Biochemist: A bulky tryptophan in a loop near the target's N-terminus stands out at this site. The target is a cupin from Saprospirales, possibly just one domain, and the binder is a nanobody, numbered sequentially along its chain.

Target: MHDTIKPTKAYWIDTETPWEPVAEGLDRQIMGFDDKIMLVKARFKTGAVGQLHKHYHSQVTYVESGEFEMTIGDDVRIIRKGDSYYIPPHEIHGCICRSPGILIDVFSPAREDFLGHEQLNLESWPAK

Starting nanobody: EVQLVESGGGLVQAGGSLRLSCVASGITIDREILAWYRQPPGNERDWVATIGPHKTKYADSVKGRFTVSRDNAKNTLYLQMNSLEPEDTATYYCWDLVDPIWGQGTLVTVSS

Modelled complex:
Amino acid sequence: MHDTIKPTKAYWIDTETPWEPVAEGLDRQIMGFDDKIMLVKARFKTGAVGQLHKHYHSQVTYVESGEFEMTIGDDVRIIRKGDSYYIPPHEIHGCICRSPGILIDVFSPAREDFLGHEQLNLESWPAK
Amino acid sequence: EVQLVESGGGLVQAGGSLRLSCVASGITIDREILAWYRQPPGNERDWVATIGPHKTKYADSVKGRFTVSRDNAKNTLYLQMNSLEPEDTATYYCWDLVDPIWGQGTLVTVSS
């Protein structure tokens, strides 16, 4: 039997969903998932840093609000409300918040490391 | 109907210990992704810890002092709180990340 993540309820209400600190001036709100997909809101204060890192999960991010200096690989760009970006598996990325805002991150597969879970072994997903 | 009922709160002197319980019904806590949160008076809820099937994560402010565990036979989540400080004063809630509901909370007051 594979050790998978149980699907969440369908609806996630912003004001009822708690925030978890990630770093100084940065917290997140996990807002629905199963083993194949996860939505997270990342909330930044000015100057907060999304530390450079990589992960095997594919990521698409929509900028709900604020302004960010985004680094993906060697490409540095200013990203603002309404913009989006894609992070392929294993791509180094990070950001610096230029004005307070929220990034809406979608991961596939789910970020099991946020959930106290061992790495997912999904047949259709890339290896580490 | 999924329900989470917290208990075990009370008044304790700084340096003391308390164990909080969260009894679940309508779900099985075995391997469930659960969390403890706390709401200090007049403040927003703060994350305390998350327990998943394999690992437990703790907020820096409680690391080394608080321990989360579960008793699957009693369908109960525990928060063991040691070396309590006045800053730990809050209403403590358990939270199910899979079936997101809040219990009513249990009040912990740490006096100096």

How are the mutations judged?

Structural biologist: Their effects are deduced from how a model rates each predicted interface, so structures and outcomes alike are computed, not measured. Each candidate is built from the best design so far and compared with it.

Biochemist: What does Arg31→Ser + Pro53→Ser do, in CDR1 and CDR2?

Structural biologist: Computed binding goes down. Originally, Arg31 forms a salt bridge with target Asp3, and Pro53 rests against target His117. Serine has neither arginine's charge nor proline's rigidity, but the candidate has no reliable pose, and the two effects can't be separated.

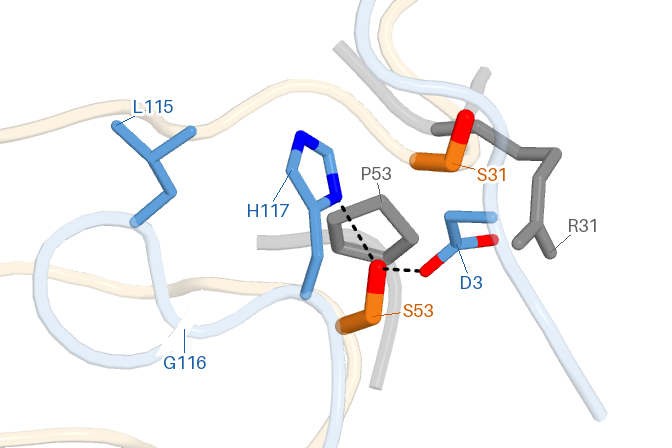
Arg31→Ser + Pro53→Ser near target Asp3 and His117, with old side chains gray, new ones orange and target residues blue. Throughout, dashed lines are the polar contacts of just the one model drawn; the text counts only contacts that most of the models share.

Biochemist: And Ile33→Val, in CDR1?

Structural biologist: It is about level by the score, so isoleucine stays. The shorter valine keeps contact with target Leu115 but loses target Phe33, and binder His54 loses a hydrogen bond to the target's Glu118 backbone. Both contacts seem dispensable.

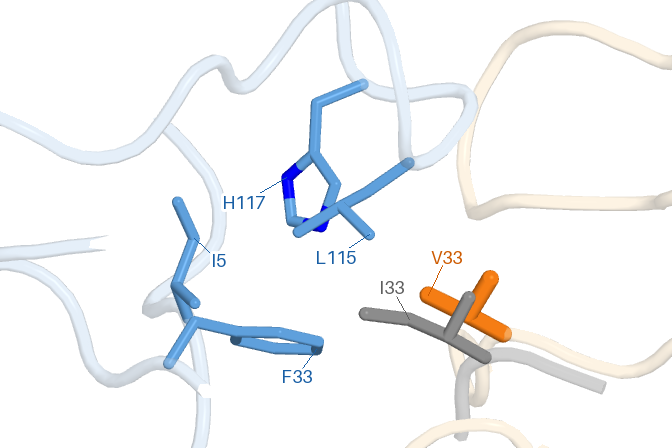
Ile33→Val beside target Phe33 and Leu115.

Biochemist: What about Pro53→Gln + Trp95→Asn, in CDR2 and CDR3?

Structural biologist: That candidate is predicted to bind far worse, with no dependable placement. Trp95 normally lies against target Pro18, a ring-on-ring contact that a small polar asparagine can hardly copy. But the proline against target His117 goes too, so either mutation could be responsible.

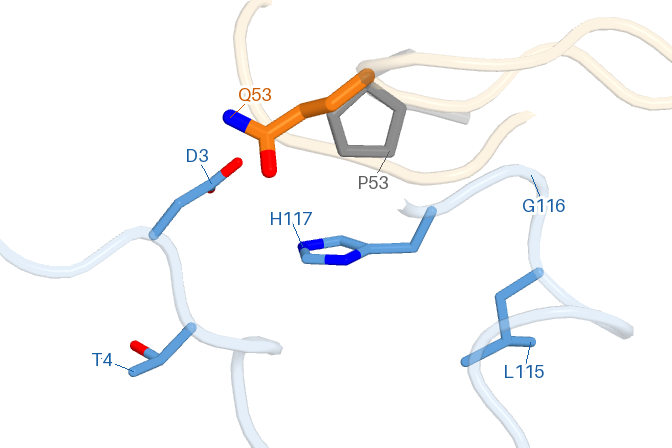
Pro53→Gln, laid onto the earlier design's pose, near target Leu115, Gly116 and His117.

Biochemist: Gly52→Leu, in CDR2?

Structural biologist: Computed binding goes up, making this the best design so far. Glycine only grazes target Leu115 and Gly116, whereas leucine nestles against both, probably filling spare room with nonpolar surface.

Other contacts shift too. Binder Tyr37 gains a hydrogen bond to the target's Trp19 backbone, binder Thr50 gains one to target Glu20, and binder Leu97 meets the target's Trp12. Meanwhile, binder Ile33 and Pro53 loosen from target Phe33 and His117, and binder His54 loses its backbone bond to target Gly116.

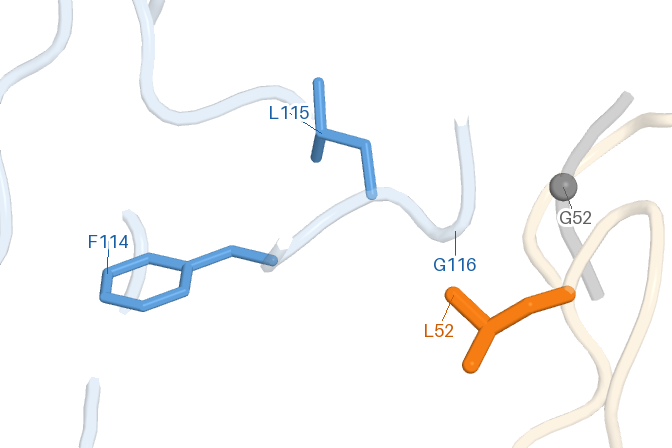
Gly52→Leu beside target Leu115 and Gly116.

Biochemist: How does Pro100→Phe fare, in CDR3?

Structural biologist: It underperforms badly in silico. Proline sits against target Lys9 and Trp12. An aromatic ring might seem a natural partner for tryptophan, but no trustworthy pose emerges, perhaps because this one is too bulky.

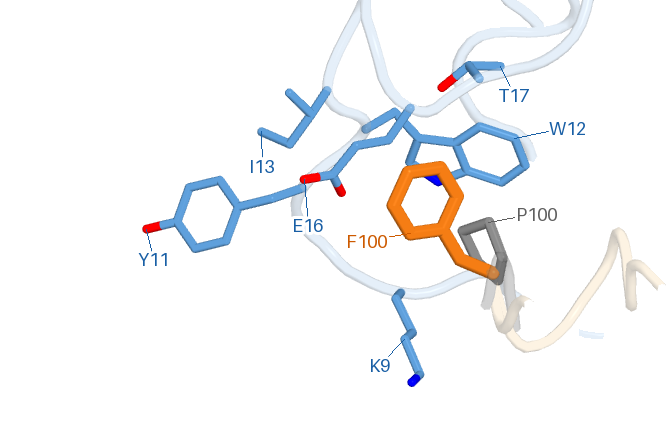
Pro100→Phe near target Lys9 and Trp12.

Biochemist: And Leu97→Ile, in the same loop?

Structural biologist: It is far inferior by the score. Leucine touches a hydrophobic cluster on the target, made of Trp12, Ile30 and Phe33. Isoleucine is the same size but branches nearer the backbone, which may spoil the fit, though its pose is too uncertain to tell.

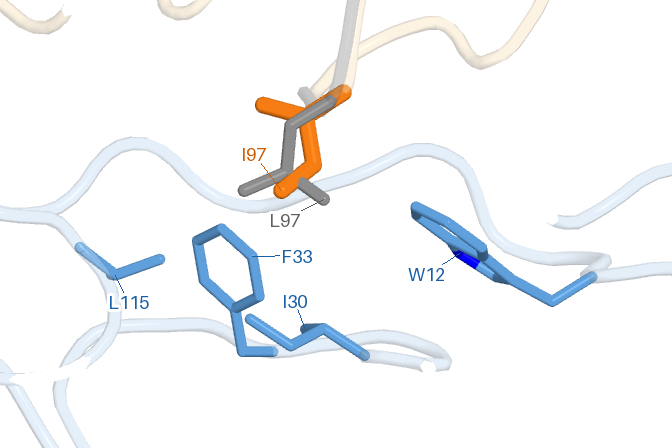
Leu97→Ile near target Trp12, Ile30 and Phe33.

Biochemist: What happens with Lys57→Asn, in CDR2?

Structural biologist: Computed binding goes down sharply, and the pose becomes unreliable. Lysine forms a salt bridge with target Glu20. Asparagine is shorter and neutral, so reach and positive charge probably matter here.

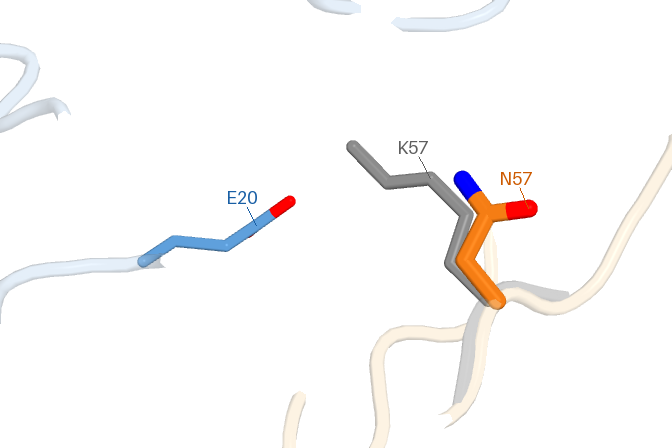
Lys57→Asn, laid onto the earlier design's pose, near target Glu20.

Biochemist: Leu97→Val?

Structural biologist: This is predicted to bind much worse, again without a convincing pose. Valine branches early and is a carbon smaller, so it presumably can't span the target's Trp12, Ile30 and Phe33.

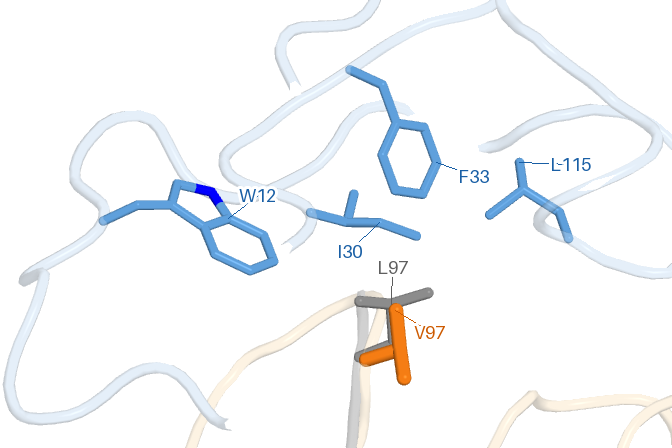
Leu97→Val near target Trp12, Ile30 and Phe33.

Biochemist: And Pro53→Leu on its own?

Structural biologist: It underperforms by a wide margin in silico and can't be placed with confidence. Proline now only brushes target Leu115, Gly116 and His117, so contacts don't explain the drop. Its ring may help hold CDR2 in shape.

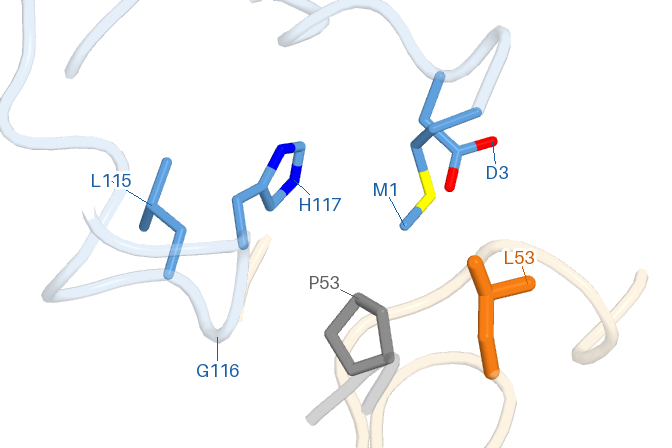
Pro53→Leu near target Leu115, Gly116 and His117.

Biochemist: What does Pro100→Gln do?

Structural biologist: It is predicted to bind better and becomes the best design so far. Glutamine gives up proline's contact with target Lys9, but stays against Trp12 and hydrogen-bonds to the target's Tyr11 backbone. A slim, flexible side chain with a polar tip seems to suit that exposed backbone.

Nearby, the backbone hydrogen bond to target Lys9 passes from binder Val98 to Asp99. Asp99 stops leaning on that lysine, and binder Trp95 leaves target Trp12.

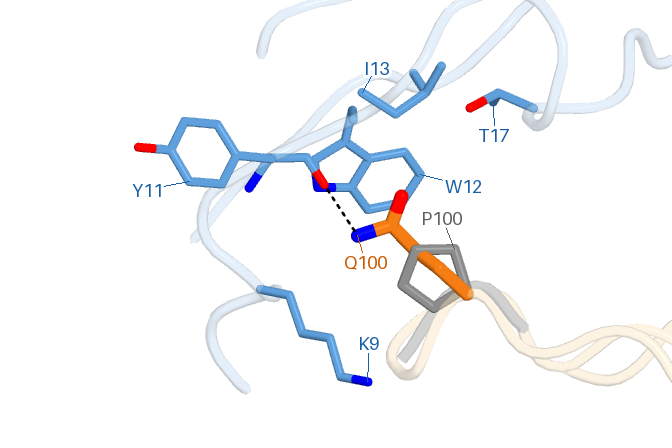
Pro100→Gln beside target Lys9, Tyr11 and Trp12.

Biochemist: With that glutamine in place, how does Leu97→Ile fare?

Structural biologist: Computed binding goes down. This time there is a pose to read: isoleucine keeps target Trp12 and Ile30 but misses Phe33, supporting the idea that shape matters as well as hydrophobicity.

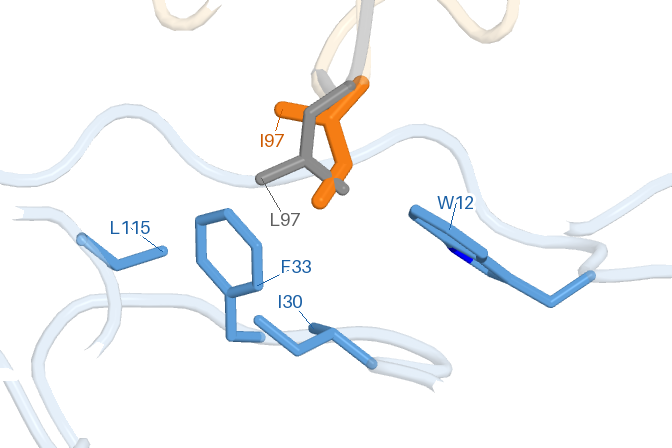
Leu97→Ile in the Gln100 design, near target Trp12, Ile30 and Phe33.

Biochemist: And Leu97→Val in this background?

Structural biologist: It is greatly inferior by the score. Of leucine's three target partners, valine loses Ile30 and Phe33 and just skims Trp12. The penalty appears to grow as less of the cluster is covered.

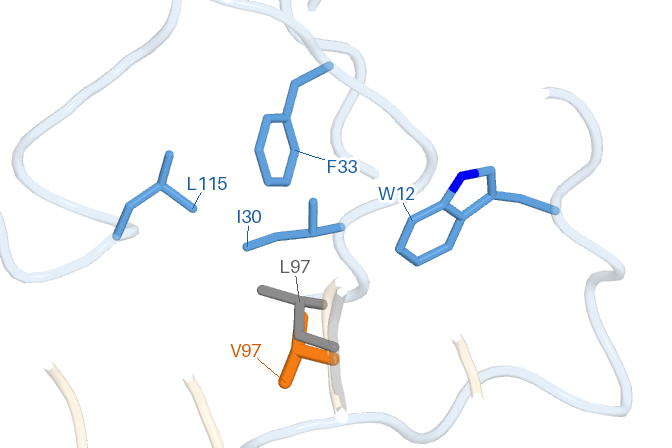
Leu97→Val in the Gln100 design, near target Trp12, Ile30 and Phe33.

Biochemist: What about Pro53→Leu here?

Structural biologist: The candidate is predicted to bind worse. Leucine reaches target Asp3, in place of proline's faint contacts with Leu115 through His117. A carboxylate is a poor partner for a greasy side chain, and the loop may also miss proline's stiffness.

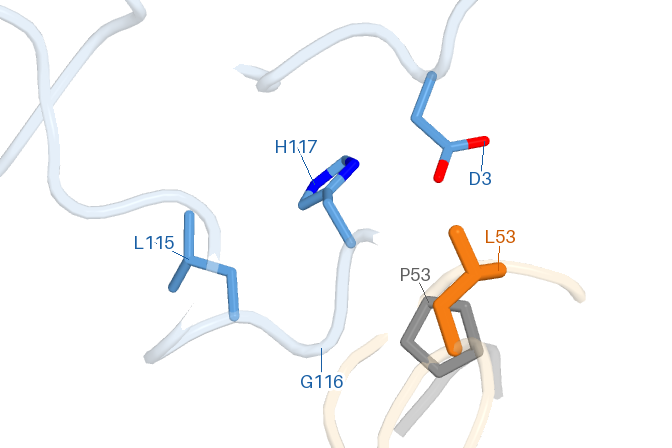
Pro53→Leu in the Gln100 design, near target Asp3 and His117.

Biochemist: Val98→Phe + Asp99→Glu, both in CDR3?

Structural biologist: The pair outperforms in silico and is carried forward. Valine hardly reaches the target's Pro7, Thr8, Lys9 and Phe33, while phenylalanine lies against its Lys6, Thr8 and Phe33. The longer glutamate makes a salt bridge with target Lys9, replacing the hydrogen bond from Asp99's backbone. Fuller packing and charge pairing could both help, but neither mutation is tested alone.

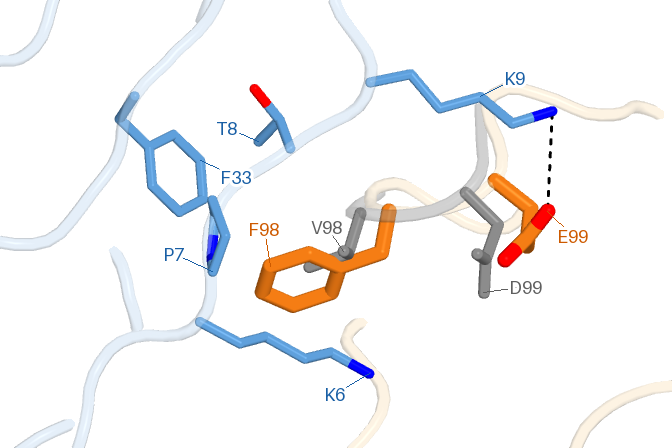
Val98→Phe + Asp99→Glu beside target Lys6, Thr8, Lys9 and Phe33.

Biochemist: His54→Lys, in CDR2?

Structural biologist: Computed binding is essentially unchanged, and histidine stays. Its hydrogen bond to target Asp3 disappears, and lysine, despite its charge, forms no salt bridge there, merely grazing target Gly116. That hydrogen bond seems to count for little.

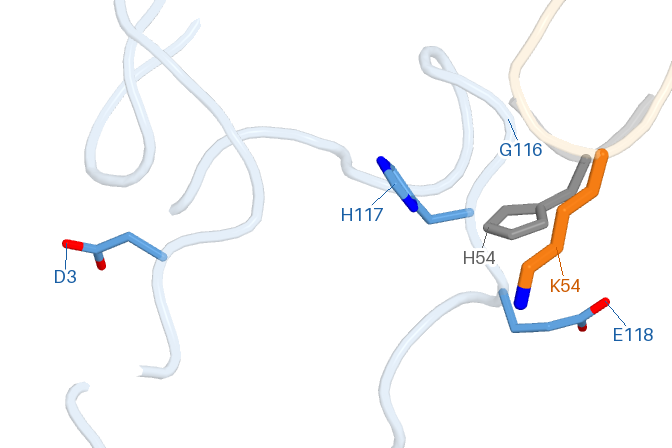
His54→Lys near target Asp3 and Gly116.

Biochemist: And Leu52→Phe?

Structural biologist: It is predicted to bind about as well, so leucine is kept. Both side chains cover target Leu115 and Gly116, though with phenylalanine binder Thr50 loses its hydrogen bond to target Glu20. Leucine apparently supplies enough bulk.

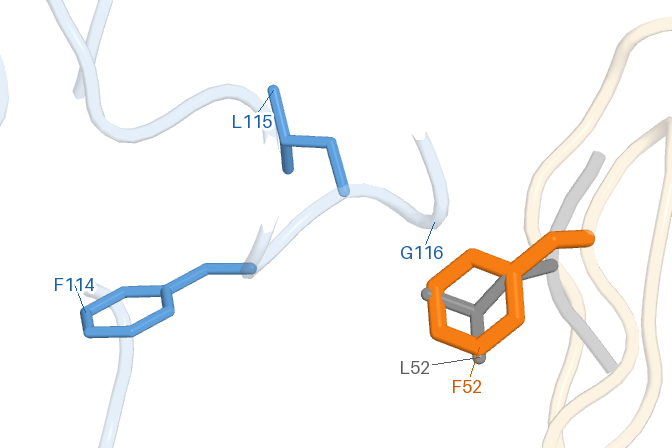
Leu52→Phe beside target Leu115 and Gly116.

Biochemist: How about Gln100→His?

Structural biologist: It underperforms in silico. Histidine touches target Trp12 and Thr17 but drops the hydrogen bond to the Tyr11 backbone. Binder Trp95 regains target Trp12, and binder Phe98 makes a backbone bond to target Lys9, yet these don't compensate. That suggests glutamine's hydrogen bond is valuable.

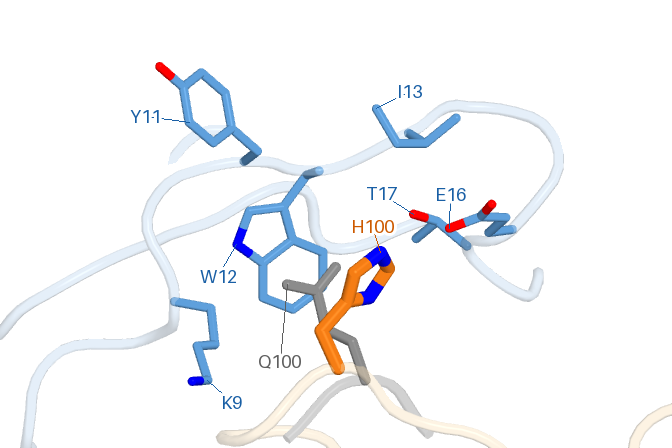
Gln100→His near target Tyr11, Trp12 and Thr17.

Biochemist: Lys57→Arg?

Structural biologist: It is superior by the score and becomes the best design so far. Arginine keeps the salt bridge to target Glu20, lies along that residue, and adds a hydrogen bond to the target's Pro21 backbone. Its broad guanidinium group can serve several acceptors at once, a likely advantage over lysine. Binder Pro53 and His54 also settle against target His117.

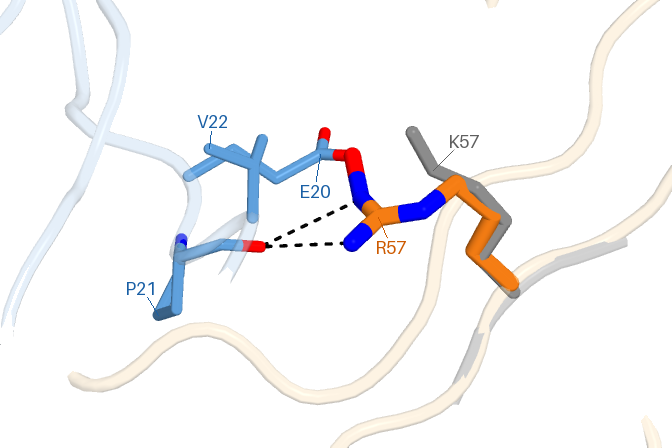
Lys57→Arg beside target Glu20 and Pro21.

Biochemist: And Leu97→Arg?

Structural biologist: Computed binding goes down steeply. Arginine finds a salt bridge with target Glu20 and still touches Phe33, but abandons Trp12 and Ile30, while binder His54 slips off target His117. A new charge pair seems a poor trade for covering the hydrophobic cluster.

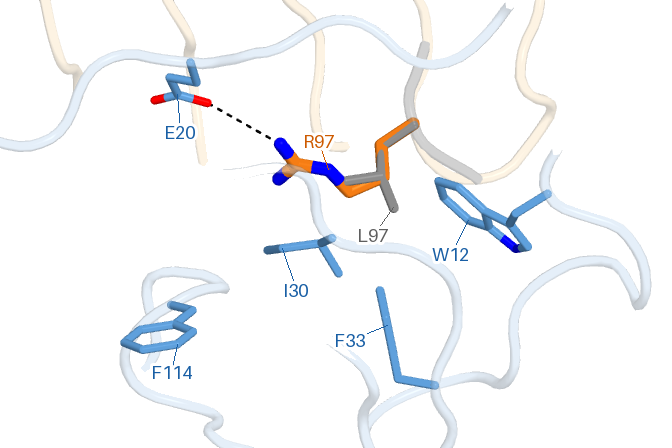
Leu97→Arg near target Trp12, Glu20, Ile30 and Phe33.

Biochemist: Which design comes out best overall?

Structural biologist: The one carrying Gly52→Leu + Lys57→Arg + Val98→Phe + Asp99→Glu + Pro100→Gln. It is predicted to bind far better than the starting nanobody, with a confidently modelled interface.

Final nanobody: EVQLVESGGGLVQAGGSLRLSCVASGITIDREILAWYRQPPGNERDWVATILPHKTRYADSVKGRFTVSRDNAKNTLYLQMNSLEPEDTATYYCWDLFEQIWGQGTLVTVSS

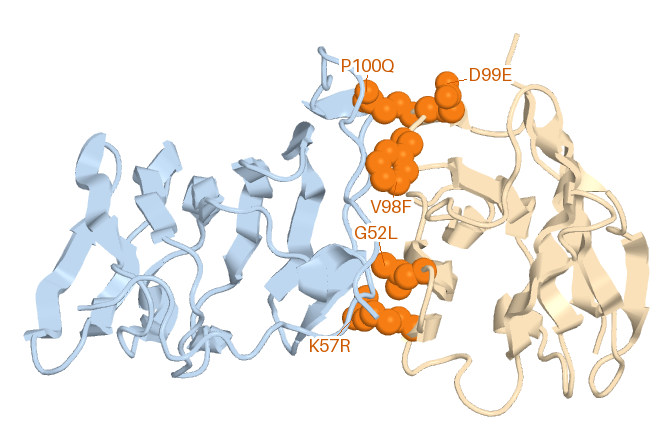
The whole final complex, with the target pale blue, the binder pale orange and side chains that differ from the start as orange spheres.

Biochemist: So what does this target want from a binder?

Structural biologist: In CDR3, the predictions favor leucine at 97 across target Trp12, Ile30 and Phe33, and glutamine at 100 to reach the Tyr11 backbone. As a pair, they favor phenylalanine at 98 and glutamate at 99, the latter facing target Lys9. In CDR2, they favor leucine or phenylalanine at 52 over target Leu115 and Gly116, proline at 53, and a long cation at 57, preferably arginine, for target Glu20.

Binder Tyr37, Trp47, Trp95 and Trp102 provide an aromatic surface against target Pro18 through Pro21, and binder Glu32 pairs with target Lys6, though none of these is tested alone. Binder positions 33 and 54 tolerate the substitutions tried. The predictions argue against early branching or positive charge at 97, aromatic rings at 100, a short neutral side chain at 57, and replacing the proline at 53.